User: The target is a YkgJ family cysteine cluster protein from an unclassified Prochlorococcus.

Target sequence: MIRTSMLHWKCINNCGACCRLSPEERLEALRFLDQEQTKKYFSLVDKNGWCVNYNVDSCNCNIYDERPDFCRVSNISNIFNIEQNQVELFAINCCRDQINHIYGKDSAVLKRFETEIRKK

Starting nanobody, numbered sequentially along the chain: QVQLQESGGGLVQPGGSLRLSCAASGSVDTILERGWYRQPPGKQREWVATITIGGIINYADSVKGRFAISRDNAKNTVYLQMNDLKPEDTAVYYCNAIKLFGGSWGQGTQVTVSS

Modelled complex:
Amino acid sequence: MIRTSMLHWKCINNCGACCRLSPEERLEALRFLDQEQTKKYFSLVDKNGWCVNYNVDSCNCNIYDERPDFCRVSNISNIFNIEQNQVELFAINCCRDQINHIYGKDSAVLKRFETEIRKK
Amino acid sequence: QVQLQESGGGLVQPGGSLRLSCAASGSVDTILERGWYRQPPGKQREWVATITIGGIINYADSVKGRFAISRDNAKNTVYLQMNDLKPEDTAVYYCNAIKLFGGSWGQGTQVTVSS
Repeated sequence: MIRTSMLHWKCINNCGACCRLSPEERLEALRFLDQEQTKKYFSLVDKNGWCVNYNVDSCNCNIYDERPDFCRVSNISNIFNIEQNQVELFAINCCRDQINHIYGKDSAVLKRFETEIRKK
Repeated sequence: QVQLQESGGGLVQPGGSLRLSCAASGSVDTILERGWYRQPPGKQREWVATITIGGIINYADSVKGRFAISRDNAKNTVYLQMNDLKPEDTAVYYCNAIKLFGGSWGQGTQVTVSS
């Protein structure tokens, strides 16, 4: 009998927290990217630390379906060498941290994320 | 917000051994890498060893073959086994944790290798 998870990761609309790319806020984590991924990462960062593809009006990525691999949860296991059964919880916690950093612990975005990951 | 606490430092004679521990508490689920660094007297902090979330281990050349990093995920603790200690290993040893956003340092534990 397999235990059912209470939480299910999903990307929510009108969030955009992951589009805050500022290298100085992620300096040590960027060491996990290979050379090509690093070049791509820096090519996407504007002068204010946001992704050039971030739409400030909608709080969404303009190229969502064509995102680089480091912007996709499906690639977390490859980039960080994480066991597949841990990827979903890791992704949830990373989104929590980033949303809290960008919008605050009491934000509507964080509340909406917490609601969505609890749906089946 | 990850809190780190080192322990296990002390005075040891050359050729001796010590095991350092670094316990992590708080938001440990987003840690990407745990590491050990040291600051010898009058010198800048230098890297010693790291272990990634995926278990990849790396060492500074000066400690390869003498030091071994390991972890116990159930206790959220990382260890540094230090063997064949030399006077140049004398330093304050710090552990750190790297997260996707930010990181944390411990307060340090003194290791003194002296006859």

Reply: All structures and outcomes discussed here are computed predictions, and none comes from an experiment.

User: What happens on mutating the binder's isoleucine 56 to valine, in CDR2?

Reply: The mutation is predicted to be neutral. Ile56 only grazes the target's Asn81, and the shorter valine makes no lasting contact, so that touch seems to matter little. The starting design remains the incumbent.

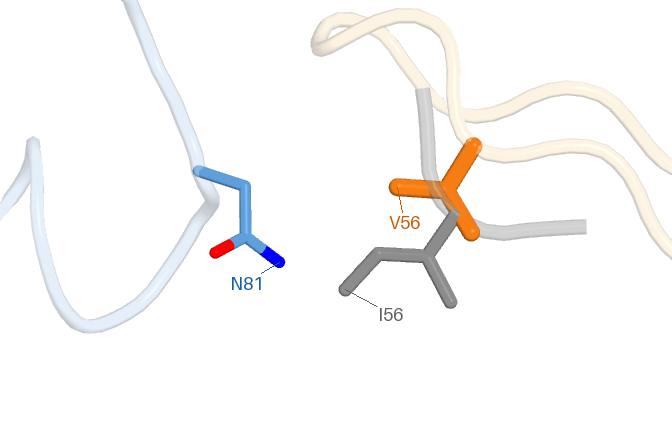
Isoleucine 56 to valine near the target's Asn81, with the old side chain gray, the new one orange and target residues blue. Only one of the repeated predictions is pictured each time, with dashes for its possible hydrogen bonds; the text goes by what most predictions agree on, which may be fewer bonds.

User: And leucine 100 to valine, in CDR3?

Reply: Predicted binding is unchanged. Leu100 rests against the target's Cys94, while valine touches both Cys94 and Phe90. Either aliphatic side chain appears to suit this nonpolar spot, and leucine stays.

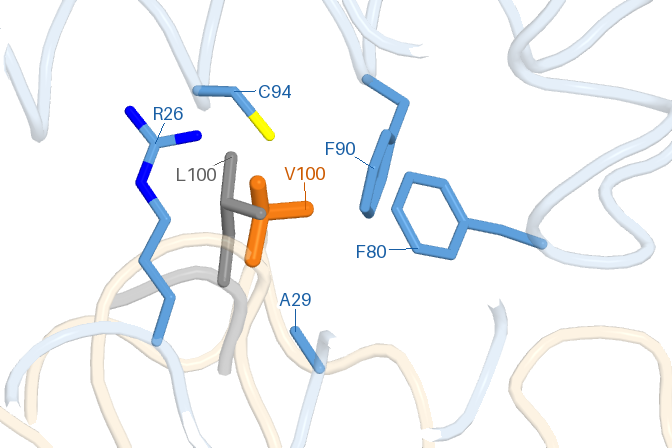
Leucine 100 to valine, with the target's Phe80, Phe90 and Cys94.

User: What about leucine 32 to phenylalanine, in CDR1?

Reply: Predicted affinity falls, so the incumbent stands. The binder's Leu32 nestles among the target's Phe32, Phe80 and Phe90, and the mutant cannot be placed with confidence. A rigid ring may fit this aromatic cluster less well than a compact, branched side chain.

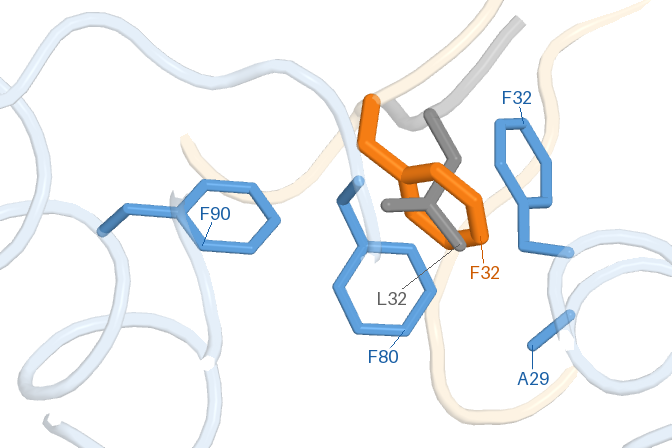
Leucine 32 to phenylalanine among the target's Phe32, Phe80 and Phe90.

User: How does leucine 32 to methionine compare?

Reply: It too is predicted to weaken binding, and no reliable pose emerges. Methionine is hydrophobic and close to leucine in size, but unbranched and more flexible. The target's phenylalanines therefore seem to select for shape as well as greasiness, and Leu32 is retained.

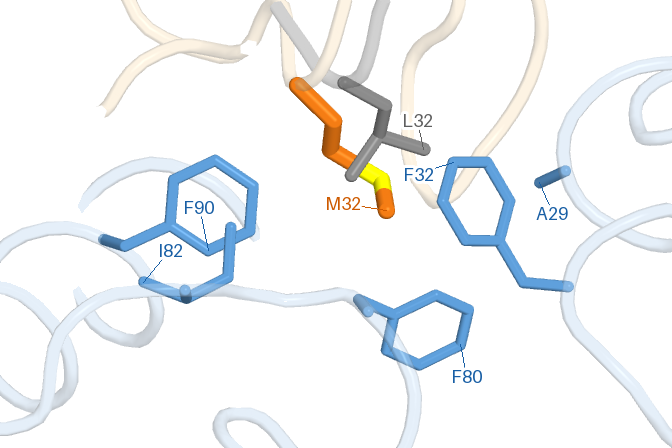
Leucine 32 to methionine, with the target's Phe32, Phe80, Ile82 and Phe90.

User: What does isoleucine 56 to asparagine do?

Reply: Predicted affinity holds level. The glancing contact with the target's Asn81 becomes a hydrogen bond, but at the rim of an interface such a bond may merely replace one with water. The incumbent is unchanged.

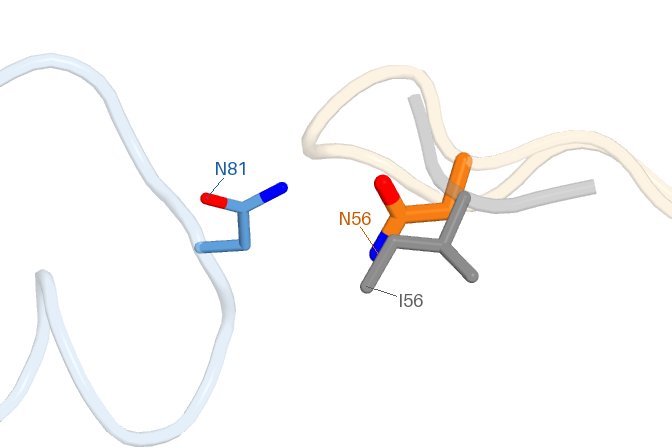
Isoleucine 56 to asparagine beside the target's Asn81.

User: And isoleucine 56 to threonine with isoleucine 57 to leucine?

Reply: The pair is predicted to be neutral and is not kept. Thr56 also hydrogen bonds to the target's Asn81, while neither residue at binder position 57 engages the target steadily. Position 56 appears to accept polar and nonpolar side chains alike.

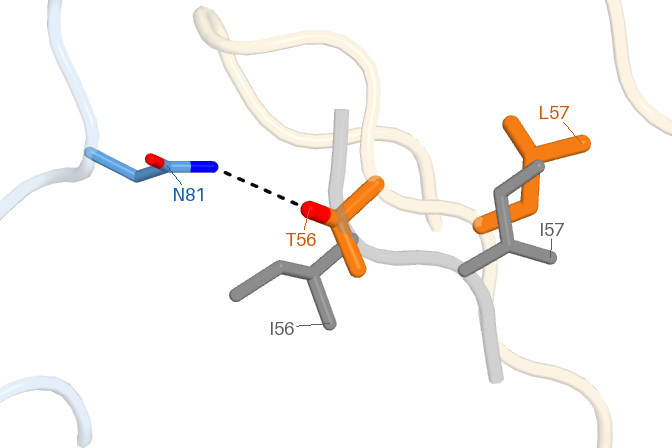
Isoleucine 56 to threonine and isoleucine 57 to leucine, with the target's Asn81.

User: What about isoleucine 53 to glutamate, also in CDR2?

Reply: The modelled interface deteriorates. Ile53 lies against the target's Ile82 and Phe90, whereas the glutamate design has no dependable placement. Burying a carboxylate on that hydrophobic patch would probably cost hydration with no compensating partner, and isoleucine stays.

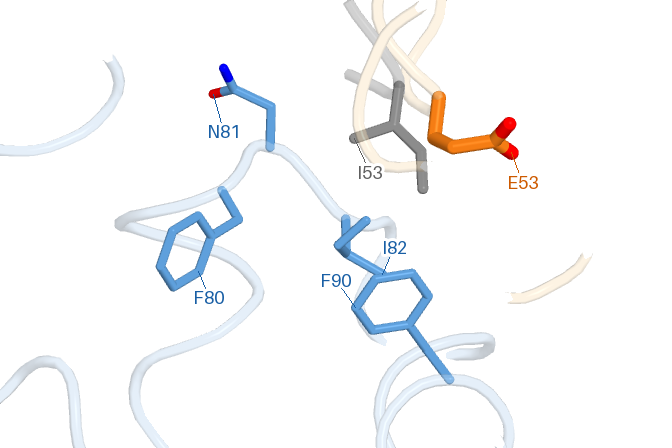
Isoleucine 53 to glutamate near the target's Ile82 and Phe90.

User: How does CDR1 take threonine 30 to lysine with leucine 32 to tryptophan?

Reply: Predicted binding is greatly reduced, and the pose becomes uncertain. In the incumbent, which stands, Thr30 touches the target's Asn93, Cys94 and Asp97 and hydrogen bonds to the last, while Leu32 fills the phenylalanine cluster. Both replacements are larger and could crowd the interface, but this design cannot separate their effects.

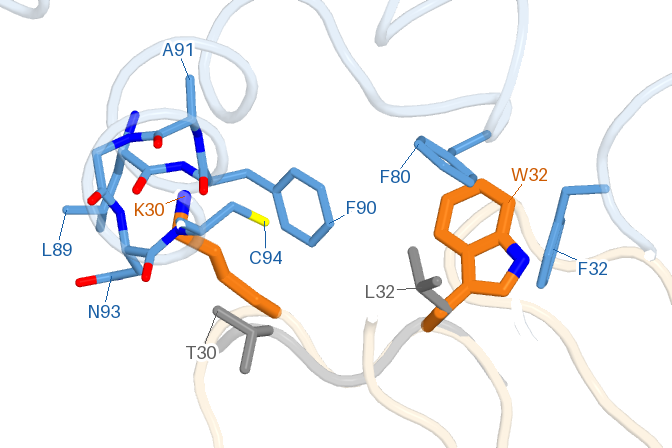
Threonine 30 to lysine and leucine 32 to tryptophan, overlaid on the incumbent's pose, with the target's Phe32, Phe80, Phe90 and Asn93.

User: And threonine 30 to phenylalanine?

Reply: This is predicted to be neutral. The ring keeps the target's Asn93 and reaches Ile82, Gln86, Leu89 and Phe90, but gives up Cys94 and the Asp97 hydrogen bond. The binder's Ile53 also loses touch with Phe90. Gains and losses plausibly cancel, and threonine remains.

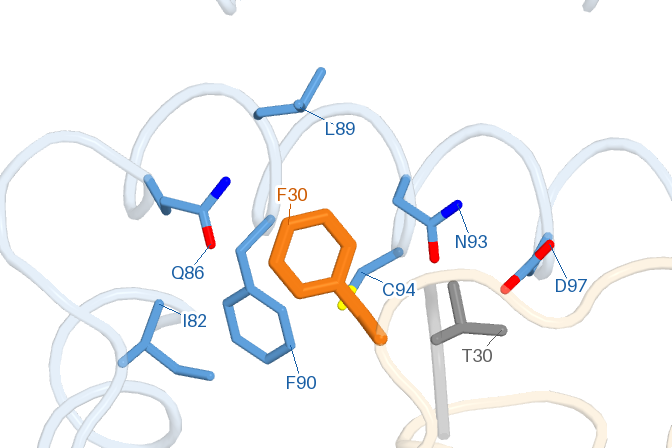
Threonine 30 to phenylalanine, with the target's Ile82, Leu89, Phe90, Asn93 and Asp97.

User: What comes of threonine 52 to leucine in CDR2 with isoleucine 98 to phenylalanine in CDR3?

Reply: Together they are predicted to be deleterious and are dropped. Thr52 has no persistent target contact, and Ile98 leans on the target's Glu28. With no trustworthy pose for the mutant, the contacts do not reveal which mutation is responsible.

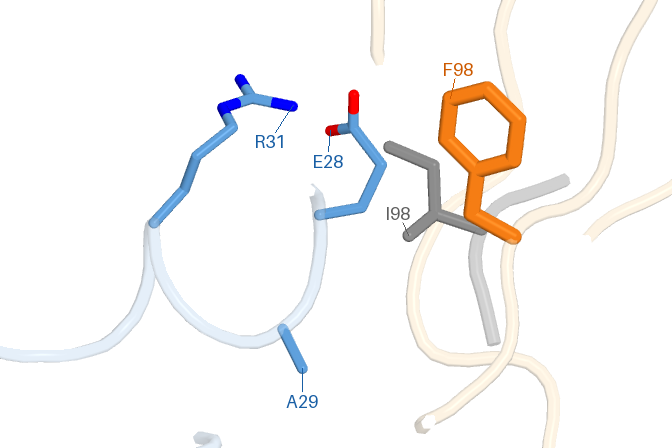
Isoleucine 98 to phenylalanine near the target's Glu28, Ala29 and Arg31.

User: What about threonine 52 to glutamine?

Reply: Predicted affinity rises, and this design becomes the incumbent. Glutamine reaches the target's Phe32, which threonine does not engage. Its extra length probably lets it cover more of a ring that the binder's Leu32 and Glu33 already touch.

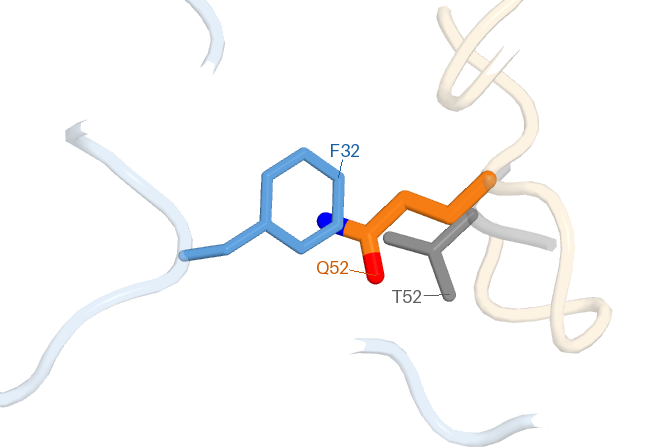
Threonine 52 to glutamine beside the target's Phe32.

User: On that background, what does leucine 32 to proline do?

Reply: The modelled interface deteriorates sharply, leaving no credible pose. Leu32, which stays, here contacts the target's Ala29 as well as the phenylalanines. Proline has less reach and constrains the backbone, so it may both empty the cluster and distort CDR1.

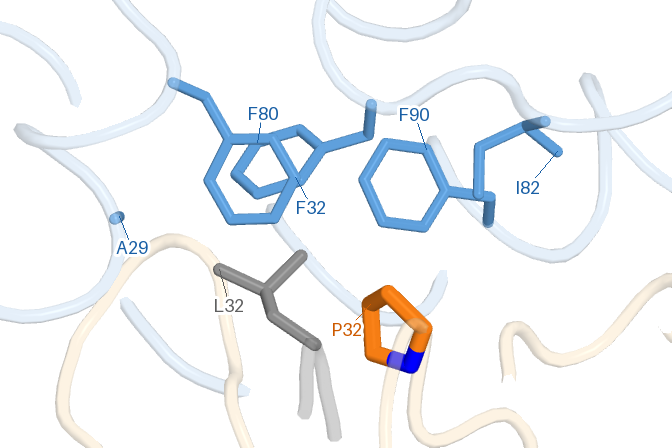
Leucine 32 to proline, with the target's Ala29, Phe32, Phe80 and Phe90.

User: And threonine 30 to lysine alone?

Reply: It is predicted to weaken binding severely and is discarded. Threonine's contacts with the target's Asn93, Cys94 and Asp97 give way to an unresolved pose, although Asp97 might seem a natural partner for lysine. Since phenylalanine is tolerated, neither size nor the lost hydrogen bond is a sufficient explanation. Partly burying a charge may be the problem.

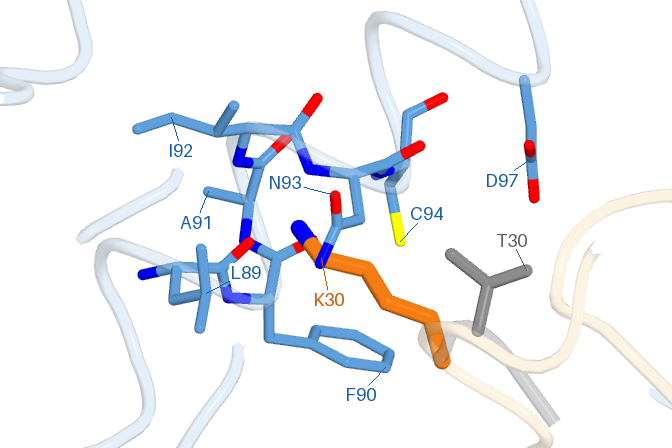
Threonine 30 to lysine, overlaid on the incumbent's pose, with the target's Phe90, Asn93, Cys94 and Asp97.

User: What about aspartate 29 to glutamate, isoleucine 98 to valine and phenylalanine 101 to isoleucine together?

Reply: The combination is predicted to be beneficial, and all of it passes into the new incumbent. In CDR1, Glu29 settles against the target's Asn93, where aspartate only brushes Asn93 and Phe90. In CDR3, Val98 keeps the contact with the target's Glu28, Ile101 trades Arg26 for Gln98 and His101, and Leu100 gains Phe80. The loops may be seated better, but no single mutation can be credited.

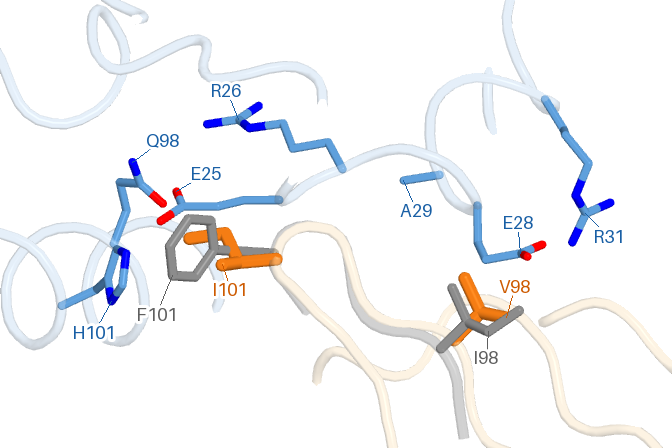
Phenylalanine 101 to isoleucine and isoleucine 98 to valine, with the target's Arg26, Glu28, Gln98 and His101.

User: And isoleucine 101 to phenylalanine with glycine 103 to serine?

Reply: Predicted binding is improved, making this the incumbent. The restored ring keeps the target's Gln98 and His101 and adds Arg20, Glu25 and Arg26, while Ser103 lightly touches Glu28, which glycine does not engage. The binder's Gly54 gains a backbone hydrogen bond to the target's Asn81, and Leu100 exchanges Phe80 for Gln98. A broad ring plausibly suits these long polar side chains, though serine may share the credit.

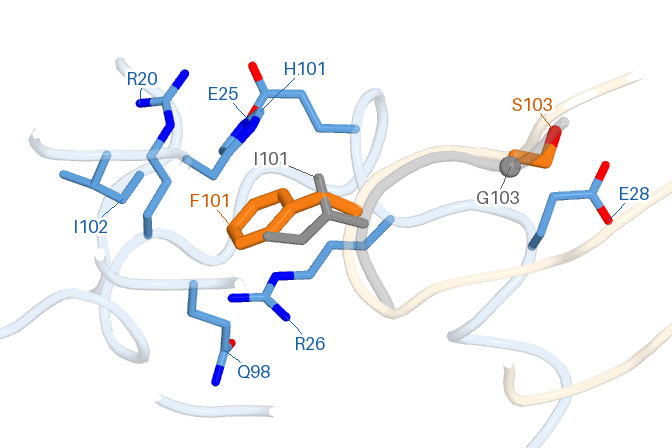
Isoleucine 101 to phenylalanine and glycine 103 to serine, with the target's Arg20, Glu25, Arg26, Glu28 and His101.

User: What does valine 28 to threonine do in CDR1?

Reply: Predicted affinity stays about the same. Neither of these similarly shaped residues holds a contact with the target, and valine is retained.

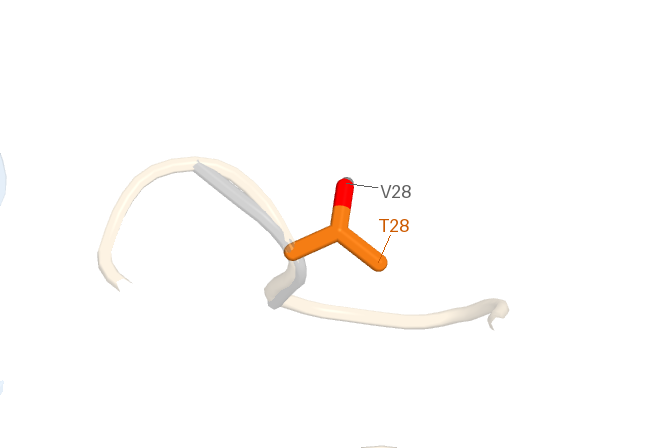
Valine 28 to threonine, with no target residue close enough to draw.

User: How about valine 98 to histidine with phenylalanine 101 to asparagine?

Reply: Predicted affinity falls steeply, so the incumbent stands. His98 still meets the target's Glu28, but Asn101 replaces the ring's wide footprint with just a hydrogen bond to the target's Gln98. The binder's Gly54 loses its bond to Asn81, and Leu100 its contact with Gln98. Lost packing is a likely cause, although histidine may contribute.

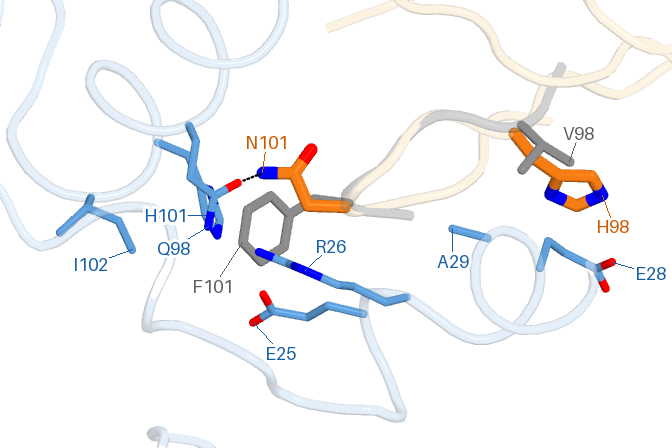
Phenylalanine 101 to asparagine and valine 98 to histidine, with the target's Glu25, Arg26, Glu28, Gln98 and His101.

User: And threonine 30 to methionine, isoleucine 53 to tryptophan and lysine 99 to isoleucine?

Reply: The set is predicted to be strongly deleterious, with no convincing pose. It removes both Thr30's hydrogen bond and Lys99's salt bridge to the target's Asp97, and puts a bulky ring where Ile53 meets the target's Ile82 and Phe90. Any of these could matter, and none is kept.

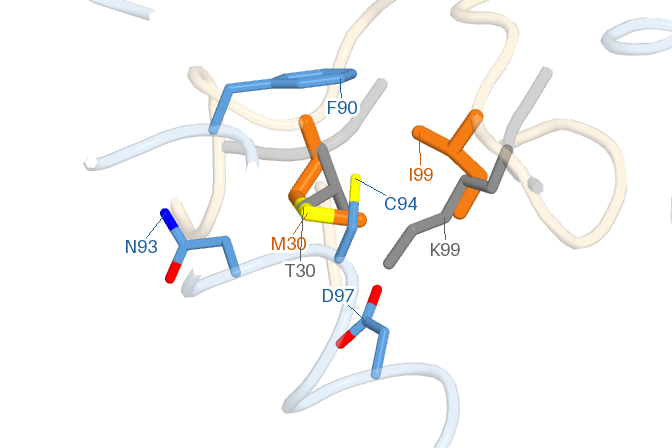
Threonine 30 to methionine and lysine 99 to isoleucine, with the target's Phe90, Asn93, Cys94 and Asp97.

User: Which design is best overall?

Reply: It is the incumbent, carrying aspartate 29 to glutamate, threonine 52 to glutamine, isoleucine 98 to valine and glycine 103 to serine. Its predicted binding is far better than the starting design's, with moderate confidence in the modelled interface.

Final sequence: QVQLQESGGGLVQPGGSLRLSCAASGSVETILERGWYRQPPGKQREWVATIQIGGIINYADSVKGRFAISRDNAKNTVYLQMNDLKPEDTAVYYCNAVKLFGSSWGQGTQVTVSS

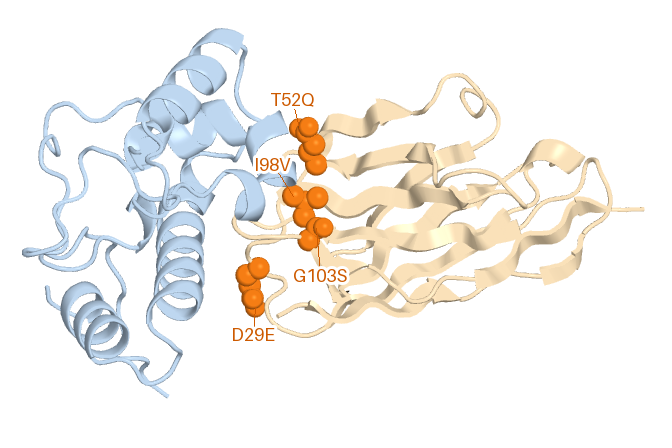
The final complex, with the target pale blue, the binder pale orange and side chains that differ from the start as orange spheres.

User: What does this target want from a binder?

Reply: The predictions favor hydrophobic residues of the right shape on the target's aromatic cluster: leucine at binder position 32 against Phe32, Phe80 and Phe90, and isoleucine at 53 against Ile82 and Phe90. Glutamine at 52 extends the coverage of the target's Phe32.

Around that core, the favored design pairs its Glu33 with the target's Arg31, and its Thr30 and Lys99 with Asp97, though Glu33 is never varied and Lys99 never alone. Its CDR3 offers small aliphatic residues at 98 and 100, and phenylalanine at 101 spanning the target's Arg20, Glu25, Arg26, Gln98 and His101.

The predictions argue against replacing Leu32, against lysine at 30 or glutamate at 53 and, less certainly, against bulky rings at 98 or a small polar residue at 101. Binder positions 28, 56 and 57 tolerate the mutations tried but offer no predicted gain.